The target is a Flavobacteriaceae response regulator with a CheY-like receiver domain and a winged-helix DNA-binding domain.

Target sequence, which may cover just one domain: MNKILIVEDDHNLGIMIEEMLGFSGYNVMLSRKPLNTNEDIIKHDIKLVLLDKLIYGVDGTDVCAKIRKTAATSKTPVLMMSALSNARENCMKAGASDFISKPFDMADLIAKIEQLLPK

Starting antibody Fv, numbered sequentially along each chain: VH: QVQLVQSGAEVKKPGASVKVSCKASGYTDTYYVINWMRQAPGQGLEWMGWILVQLGMIKYADKFQGRVTFTLDTSISTAYMELSRLRSDDTAVYYCARADLPLSFALQYWGQGTLVTVSS VL: DVVMTQSPLSLPVTLGQPASISCRSSQSLVKSSGITRLHWYLQKPGQSPQLLIYKVSNRLSGVPDRFSGSGSGTDFTLKISRVEAEDVGVYYCMQVLLGRYTFGQGTKLEIK

Structure prediction before any mutation:
């Protein structure tokens, strides 16, 4: 079972995603500590990161860039999410694997996760 | 508000199948699952699985995998549970129950139950 | 699979006295989010089960405040501060982990 790390500061959204993905059969870990993300990927053998662009004032594009710069995590799929309509370009420039706009349907989220997870 | 009404009692022979319906009424704007449980006479509750209505995703309990099928007819707000290759130890009251995301998928709304008797 | 173990399975209680039901899971029910999906139900004689308490300690609207839930990790408790005649029935704990639901065996509460 592939382990997914959710990095999200919105309590209700983070729990909703964790519950829905958990019911869908994914092994899920929720983090509210964006600066620990690289460490968490390595420690928990994370296969995909779902990363909010803004987490407690931390810019998620900086987190994504650090994932890409670290050899051990550089290939880890990163799906970034944001409510800002113009965020996609910045997320992809930072090295994101894909992007999803908030608000999203859970079906769209699951489909993007399935496209990105290792087979 | 939210109400679940199940189909009536059934008597079946071993080897047959049974299809129990669960009609939901009431408004909703949240994600929810319809769960199926059963309760043999004098026994506890046993989970059979669920269907996530908005997404059509299904999970079956391992014990029932291969014998149970969940379906939906969204045009009439009805979920179905079909159990095949019935045996006498499938005699039970079958319940549907709705579990909504905001209550962390606790089983808040229950149908009245459907007695299925499998007689040899 | 998570196994839920209730004790006692039979609980005779004098009217007006407290009652306590234990529920133990075979593994921790705490998610990384801190959420614990442990719920309690009452099945009164001849009725469908009804939800009493969700997420360990939250009473569903309409449930009397004499019912309370507590616990963490693997050990959970339902308490009734003063048992009334309408409290008779079978109490179930239930967990949800990775979308899989597991009930305890049930605890039959009776007035002695």
């Amino acid at each position: 079972m592939n382990k997914i790390l959710i990095v999200e500061d919105d309590h209700n959204l983070g729990i909703m995603i964790e519950e829905m993905l958990g019911f869908s059969g994914y092994n899920v870990m929720l983090s509210r500590k964006p600066l620990n993300t690289n460490e968490d990927i390595i420690k928990h053998d994370i296969k995909l990161v779902l990363l909010d662009k803004l987490i407690y004032g931390v810019d998620g594009t900086d987190v994504c860039a650090k994932i890409r710069k670290t050899a051990a995590t550089s290939k880890t799929p990163v799906l970034m999410m944001s409510a800002l309509s113009n965020a996609r370009e910045n997320c992809m420039k930072a090295g994101a694997s894909d992007f999803i706009s908030k608000p999203f349907d859970m079906a769209d989220l699951i489909a993007k996760i399935e496209q990105l997870l290792p087979k | 508000q939210v109400q679940l009404v199940q189909s009536g009692a059934e008597v079946k022979k071993p080897g047959a199948s049974v299809k129990v319906s669960c009609k939901a009424s009431g408004y909703t704007d949240t994600y929810y699952v319809i769960n199926w449980m059963r309760q043999a006479p004098g026994q506890g509750l046993e989970w059979m699985g669920w269907i996530l209505v908005q997404l059509g995703m299904i999970k079956y309990a391992d014990k029932f995998q291969g014998r149970v099928t969940f379906t939906l007819d969204t045009s009439i707000s009805t979920a179905y549970m079909e159990l095949s290759r019935l045996r006498s130890d499938d005699t039970a009251v079958y319940y549907c129950a709705r579990a909504d995301l905001p209550l962390s998928f606790a089983l808040q709304y229950w149908g009245q139950g459907t007695l299925v008797t499998v007689s040899s | 699979d998570v196994v839920m173990t209730q004790s006692p399975l039979s609980l005779p209680v004098t009217l007006g006295q407290p009652a306590s039901i234990s529920c133990r899971s075979s593994q921790s029910l705490v998610k990384s989010s801190g959420i614990t999906r442990l719920h309690w139900y009452l099945q009164k004689p001849g009725q469908s089960p009804q939800l009493l308490i969700y997420k360990v300690s939250n009473r569903l609207s309409g449930v009397p405040d004499r019912f309370s839930g507590s616990g963490s990790g693997t050990d959970f408790t339902l308490k009734i501060s003063r048992v009334e005649a309408e409290d008779v029935g079978v109490y179930y704990c239930m967990q949800v982990l990775l979308g899989r639901y597991t009930f305890g065996q049930g605890t039959k509460l009776e007035i002695k």

Every structure and binding effect described here is computed rather than measured.

## Variant 1

Heavy-chain L101 rests against target M16 and E19, while light-chain R37 forms salt bridges with target E18 and E19. Do heavy-chain L101->F and light-chain R37->Y strengthen binding?

Prediction: No, computed binding gets weaker, and the starting design stays. The variant cannot be placed reliably on the target, so there are no new contacts to explain the loss or single out either mutation.

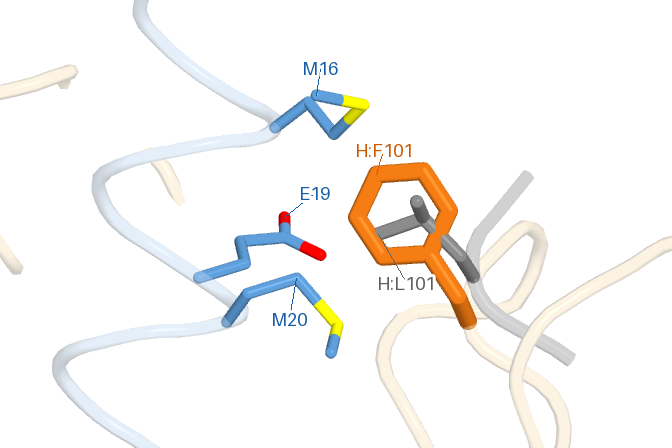
Heavy-chain L101->F beside target M16, E19 and M20, with the old side chain gray, the new one orange and target residues blue. Throughout, dashed lines are the polar contacts of just the one model drawn; only those that persist from model to model count as bonds in the text.

## Variant 2

Heavy-chain V33 has no stable contact with the target, and light-chain L98 only grazes target G22 and Y26. Is the variant with heavy-chain V33->A and light-chain L98->A an improvement over the starting design?

Prediction: Yes, an improvement, and both mutations carry forward. Heavy-chain A33 packs against target F23, light-chain A98 brushes target G22, F23 and G25, and heavy-chain Y31 gains a hydrogen bond to target D105. A smaller side chain may let the F23 ring settle closer, though neither mutation is tested alone.

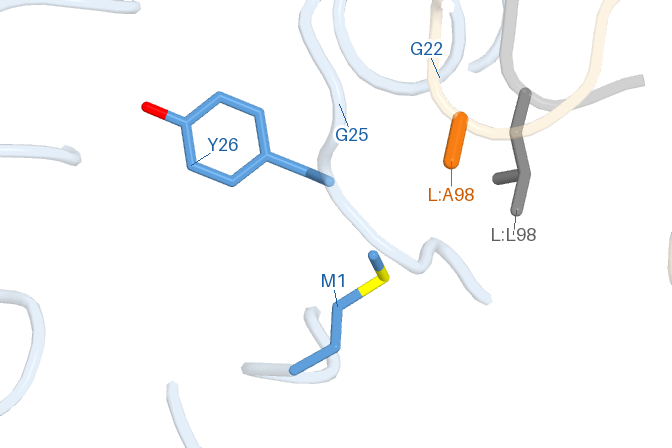
Light-chain L98->A near target G22, G25 and Y26.

## Variant 3

Light-chain R37 now makes a salt bridge with target E18 and lies against E19. Will light-chain R37->S let the binder engage the target more strongly?

Prediction: Yes, more strongly in the model, so serine is kept. It hardly reaches target E19, but heavy-chain L52 and L55 gain packing against target M20, and L55 also meets target M106. Removing the long arginine may allow a hydrophobic fit worth more than the salt bridge.

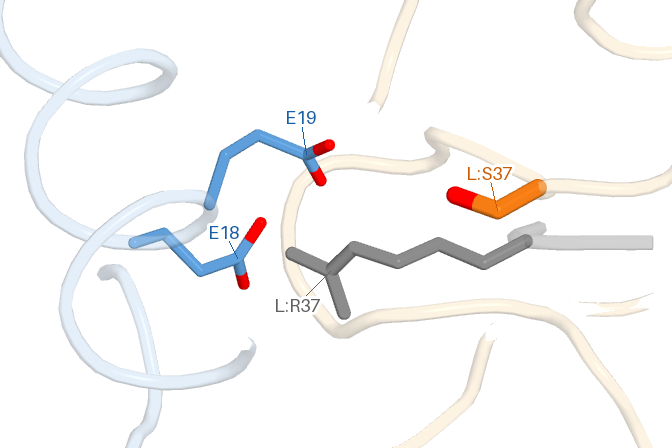
Light-chain R37->S beside target E18 and E19.

## Variant 4

Heavy-chain F105 sits against target F23. Does heavy-chain F105->V strengthen binding?

Prediction: No, computed binding gets much weaker, and phenylalanine stays. No dependable bound structure emerges, but valine is plausibly too short to replace an aromatic ring against this target helix.

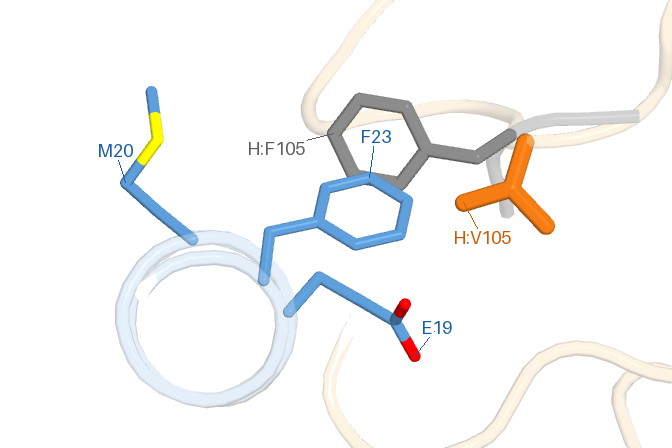
Heavy-chain F105->V with target E19, M20 and F23.

## Variant 5

Heavy-chain K59 only skims target F23 and G25. Is the heavy-chain K59->I variant an improvement over the best design so far?

Prediction: No, it is a large step backward, and lysine remains. Isoleucine still skims target F23, while heavy-chain L52 and L55 both lose their packing on target M20. A branched, nonpolar residue may disturb the neighbouring loop, which would explain how so faint a contact can matter.

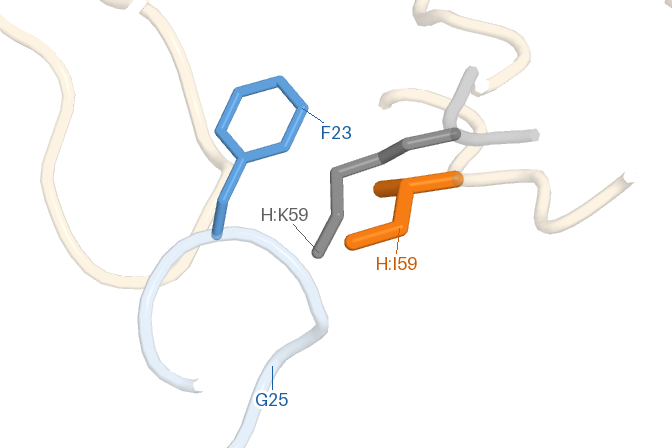
Heavy-chain K59->I near target F23 and G25.

## Variant 6

Heavy-chain F105 packs against target F23, and light-chain A98 lightly touches target G22 and F23. Will heavy-chain F105->W and light-chain A98->L let the binder engage the target more strongly?

Prediction: Yes, much more strongly in the model, making this the best design so far. The tryptophan covers target E19, M20 and F23, and hydrogen-bonds to both the backbone and side chain of E19. The restored leucine packs against target G25 and N27. Light-chain K31 gains packing on target E18, although light-chain S32 loses a hydrogen bond there and heavy-chain L55 leaves target M106.

Tryptophan offers a broader ring and an NH donor that phenylalanine lacks, which seems to suit a helix bearing both acidic and hydrophobic residues. The leucine may share the credit.

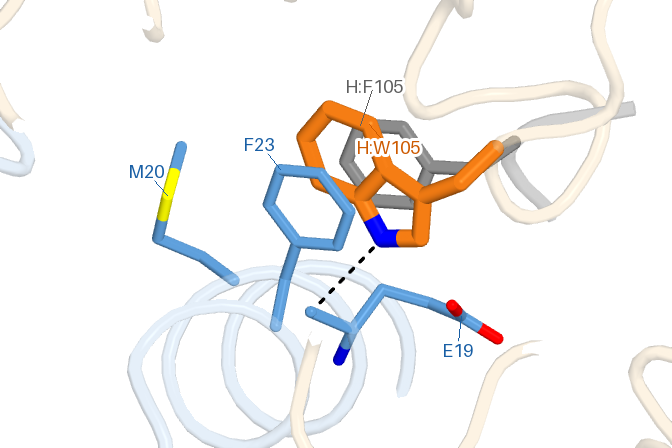
Heavy-chain F105->W with target E19, M20 and F23.

## Variant 7

Heavy-chain M57 lies against target S24 and I110, and light-chain L98 against target G25 and N27. Do heavy-chain M57->I and light-chain L98->Q strengthen binding?

Prediction: No, computed binding gets weaker, and neither is kept. Both new side chains make only glancing contacts. Light-chain S32 regains its hydrogen bond to target E18, but heavy-chain L52 leaves target M20, and heavy-chain W105 loses its packing and side-chain hydrogen bond with target E19. Looser packing is the likely cost.

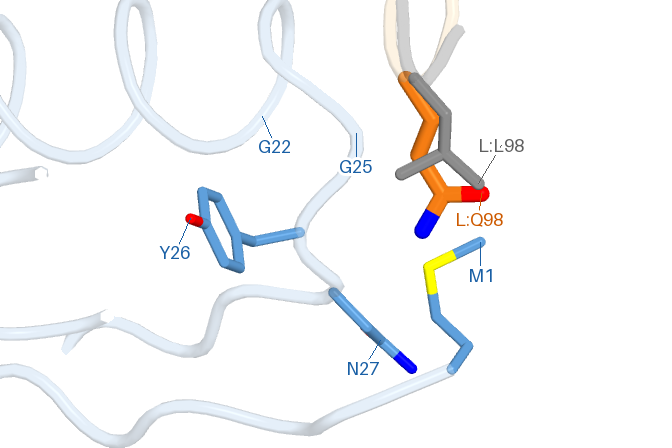
Light-chain L98->Q near target G22, G25, Y26 and N27.

## Variant 8

Heavy-chain K59 brushes target F23, S24 and G25, while light-chain Y101 packs against F23. Is the variant with heavy-chain K59->R and light-chain Y101->M an improvement over the best design so far?

Prediction: No, it is a large step backward, and both are dropped. Arginine hydrogen-bonds to the backbone of target S24 and methionine still meets target F23, so the contacts do not explain the decline. A flexible methionine may be a poor substitute for a flat ring.

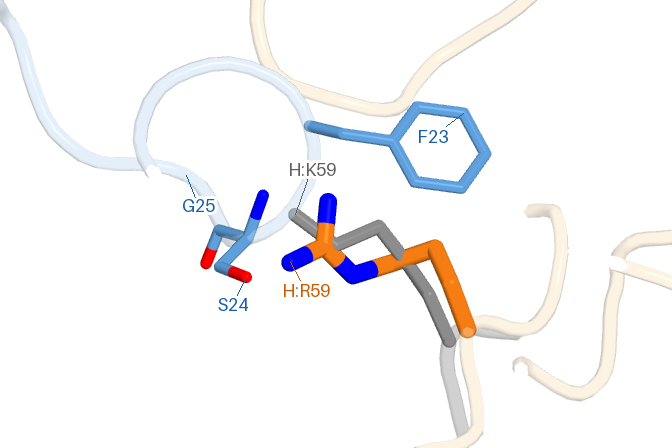
Heavy-chain K59->R beside target F23, S24 and G25.

## Variant 9

Light-chain I35 rests on target I15, and light-chain Y101 on target F23. Will light-chain I35->N and Y101->A let the binder engage the target more strongly?

Prediction: No, far less strongly in the model, so neither carries forward. Asparagine just grazes target I15 and E19, and alanine makes no lasting contact. Heavy-chain W105 also loses a hydrogen bond to target E19, and light-chain L98 leaves target N27. Giving up hydrophobic packing at both positions probably accounts for the loss.

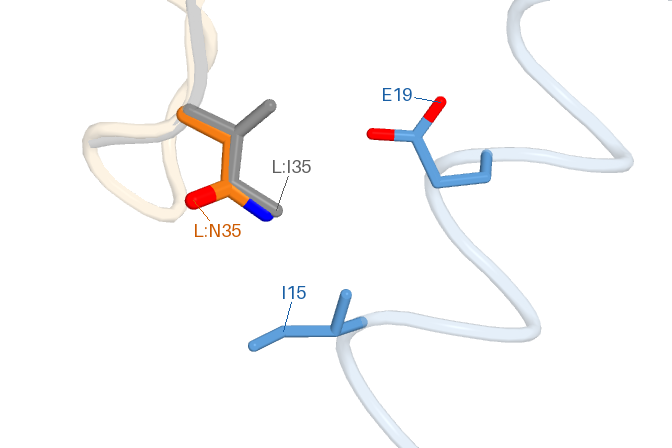
Light-chain I35->N near target I15 and E19.

## Variant 10

Heavy-chain W50 lies against target F23. Does heavy-chain W50->R strengthen binding?

Prediction: No, computed binding gets weaker, and tryptophan stays. Arginine packs against target F23 and hydrogen-bonds to its backbone. Heavy-chain L52 adds packing there too, and light-chain G99 a backbone hydrogen bond. However, packing is lost between heavy-chain W105 and target E19, and between light-chain L98 and target N27. The added bonds may not repay the cost of putting a charge where an aromatic ring was.

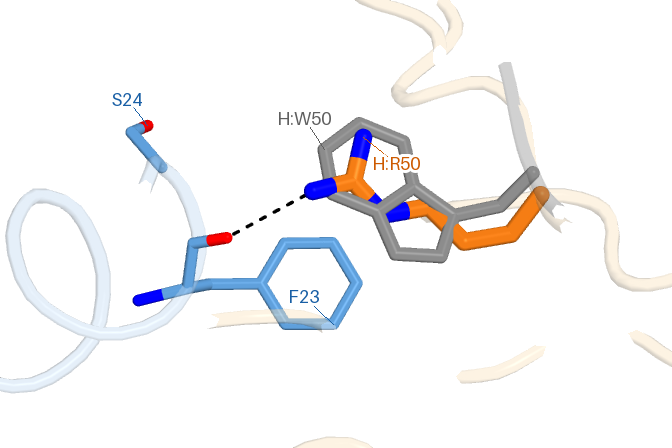
Heavy-chain W50->R with target F23 and S24.

## Variant 11

Light-chain S37 scarcely reaches target E19, and light-chain G99 skims target G22 and F23. Is the variant with light-chain S37->T and G99->A an improvement over the best design so far?

Prediction: No, it is a large step backward, and both are discarded. Threonine has no stable contact, alanine presses on target F23, and the binder shifts. Heavy-chain Y31 loses its hydrogen bond to the target M106 backbone, while heavy-chain L52 and L101 leave target M20 and M16, respectively. Even an added methyl may crowd F23, though the threonine could also contribute.

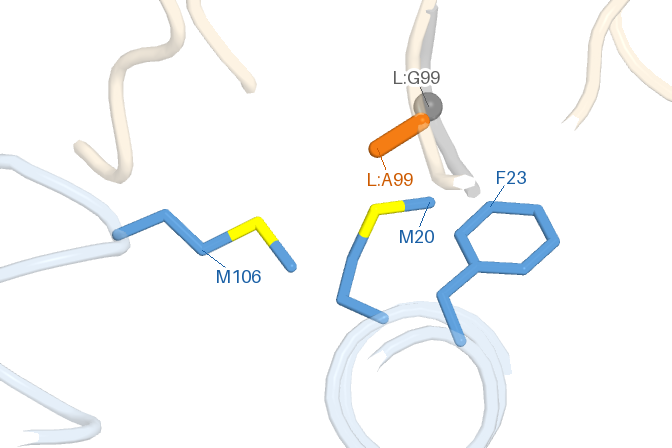
Light-chain G99->A with target M20, F23 and M106, the old binder overlaid on the new pose.

## Variant 12

Heavy-chain W50 and light-chain V96 both pack against target F23. Will heavy-chain W50->L and light-chain V96->N let the binder engage the target more strongly?

Prediction: No, less strongly in the model, and the pair is set aside. Leucine keeps contact with target F23, but asparagine does not. Heavy-chain K59 gains a hydrogen bond to the F23 backbone, while light-chain K31 and L98 lose packing on target E19 and N27, respectively. A thinner hydrophobic lining around F23 is a plausible cause.

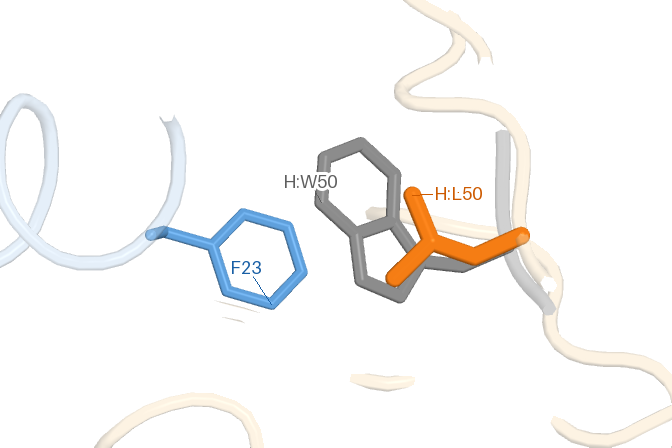
Heavy-chain W50->L beside target F23.

## Variant 13

Light-chain L98 sits against target G25 and N27, and light-chain G99 grazes target G22 and F23. Do light-chain L98->I and G99->P strengthen binding?

Prediction: No, computed binding gets much weaker, and neither is retained. Isoleucine packs against target G22 and F23 instead, and proline makes no persistent contact. Heavy-chain W105 loses its hydrogen bond to the target E19 backbone, heavy-chain L52 leaves target M20, and light-chain K31 leaves target E18. Both new residues restrict the backbone and may reshape the loop.

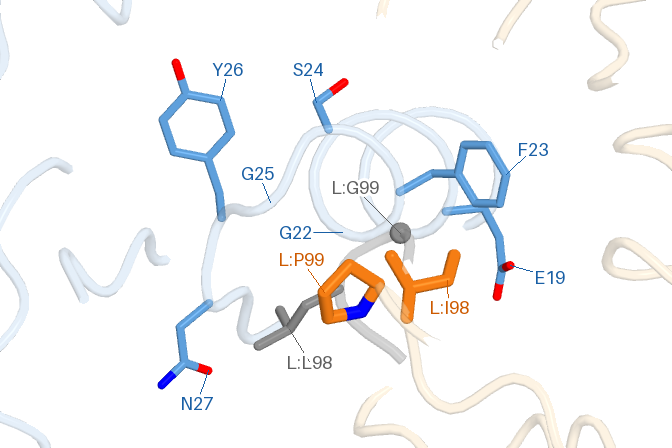
Light-chain L98->I and G99->P near target G22, F23, G25 and N27.

## Variant 14

Heavy-chain L55 rests on target A107, and light-chain S33 hydrogen-bonds to target E18 through its own backbone and side chain. Is the variant with heavy-chain L55->M and light-chain S33->I an improvement over the best design so far?

Prediction: No, it is a step backward, and neither is kept. Methionine spreads over target M20, M106, A107 and I110, and isoleucine over target I15, E18 and L30. Yet the serine's hydrogen bonds vanish, as does the bond from heavy-chain W105 to the target E19 side chain. Light-chain K31 and L98 lose packing too. Extra nonpolar contact seems not to compensate for depriving the glutamates of polar partners.

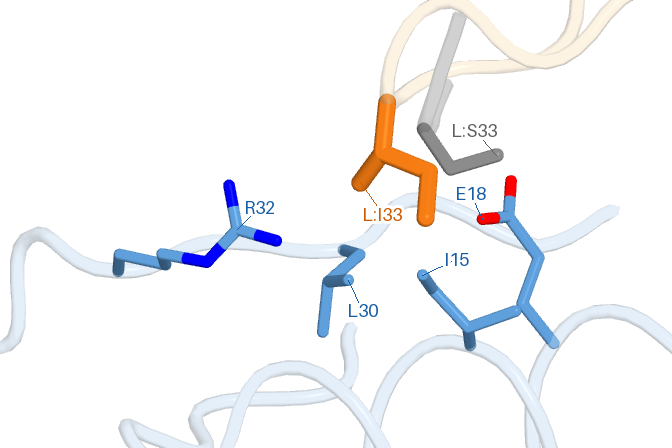
Light-chain S33->I with target I15, E18, L30 and R32.

## What the target wants

The best design overall is variant 6, predicted to bind far better than the start. It carries heavy-chain V33->A and F105->W and light-chain R37->S, with light-chain L98 restored.

Final sequence: VH: QVQLVQSGAEVKKPGASVKVSCKASGYTDTYYAINWMRQAPGQGLEWMGWILVQLGMIKYADKFQGRVTFTLDTSISTAYMELSRLRSDDTAVYYCARADLPLSWALQYWGQGTLVTVSS VL: DVVMTQSPLSLPVTLGQPASISCRSSQSLVKSSGITSLHWYLQKPGQSPQLLIYKVSNRLSGVPDRFSGSGSGTDFTLKISRVEAEDVGVYYCMQVLLGRYTFGQGTKLEIK

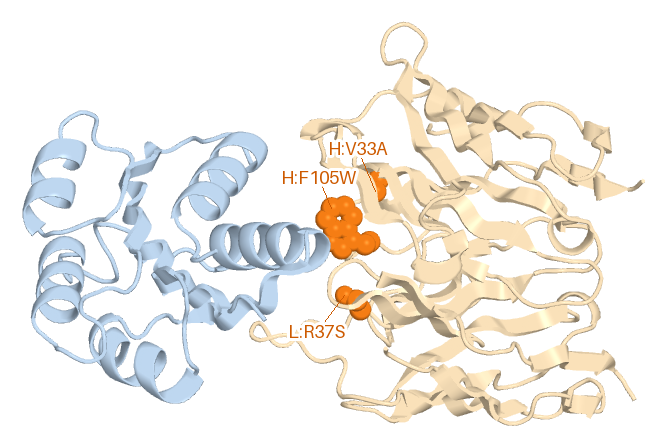
The final complex, with the target pale blue, the binder pale orange and side chains that differ from the start as orange spheres.

The predictions favor a hydrophobic pocket around target F23, lined by heavy-chain A33, W50 and W105 and light-chain V96 and Y101. Heavy-chain position 105 suits a large aromatic, and tryptophan also offers hydrogen bonding to target E19. Around this pocket, heavy-chain Y31, L52 and L101 cover the target's methionines, heavy-chain L55 and M57 reach target A107 and I110, and light-chain I35 and L98 meet target I15 and the strand at G25 and N27.

At target E18 and E19, the predictions favor polar partners, namely heavy-chain S104 and light-chain K31, S32 and S33, with serine preferred to arginine at light-chain 37. They argue against valine at heavy-chain 105, arginine at heavy-chain 50 and isoleucine in place of heavy-chain K59. Less certainly, because the mutations come in pairs, they also disfavor enlarging light-chain G99, removing the ring of light-chain Y101, or making the hydrophobic contact residues polar.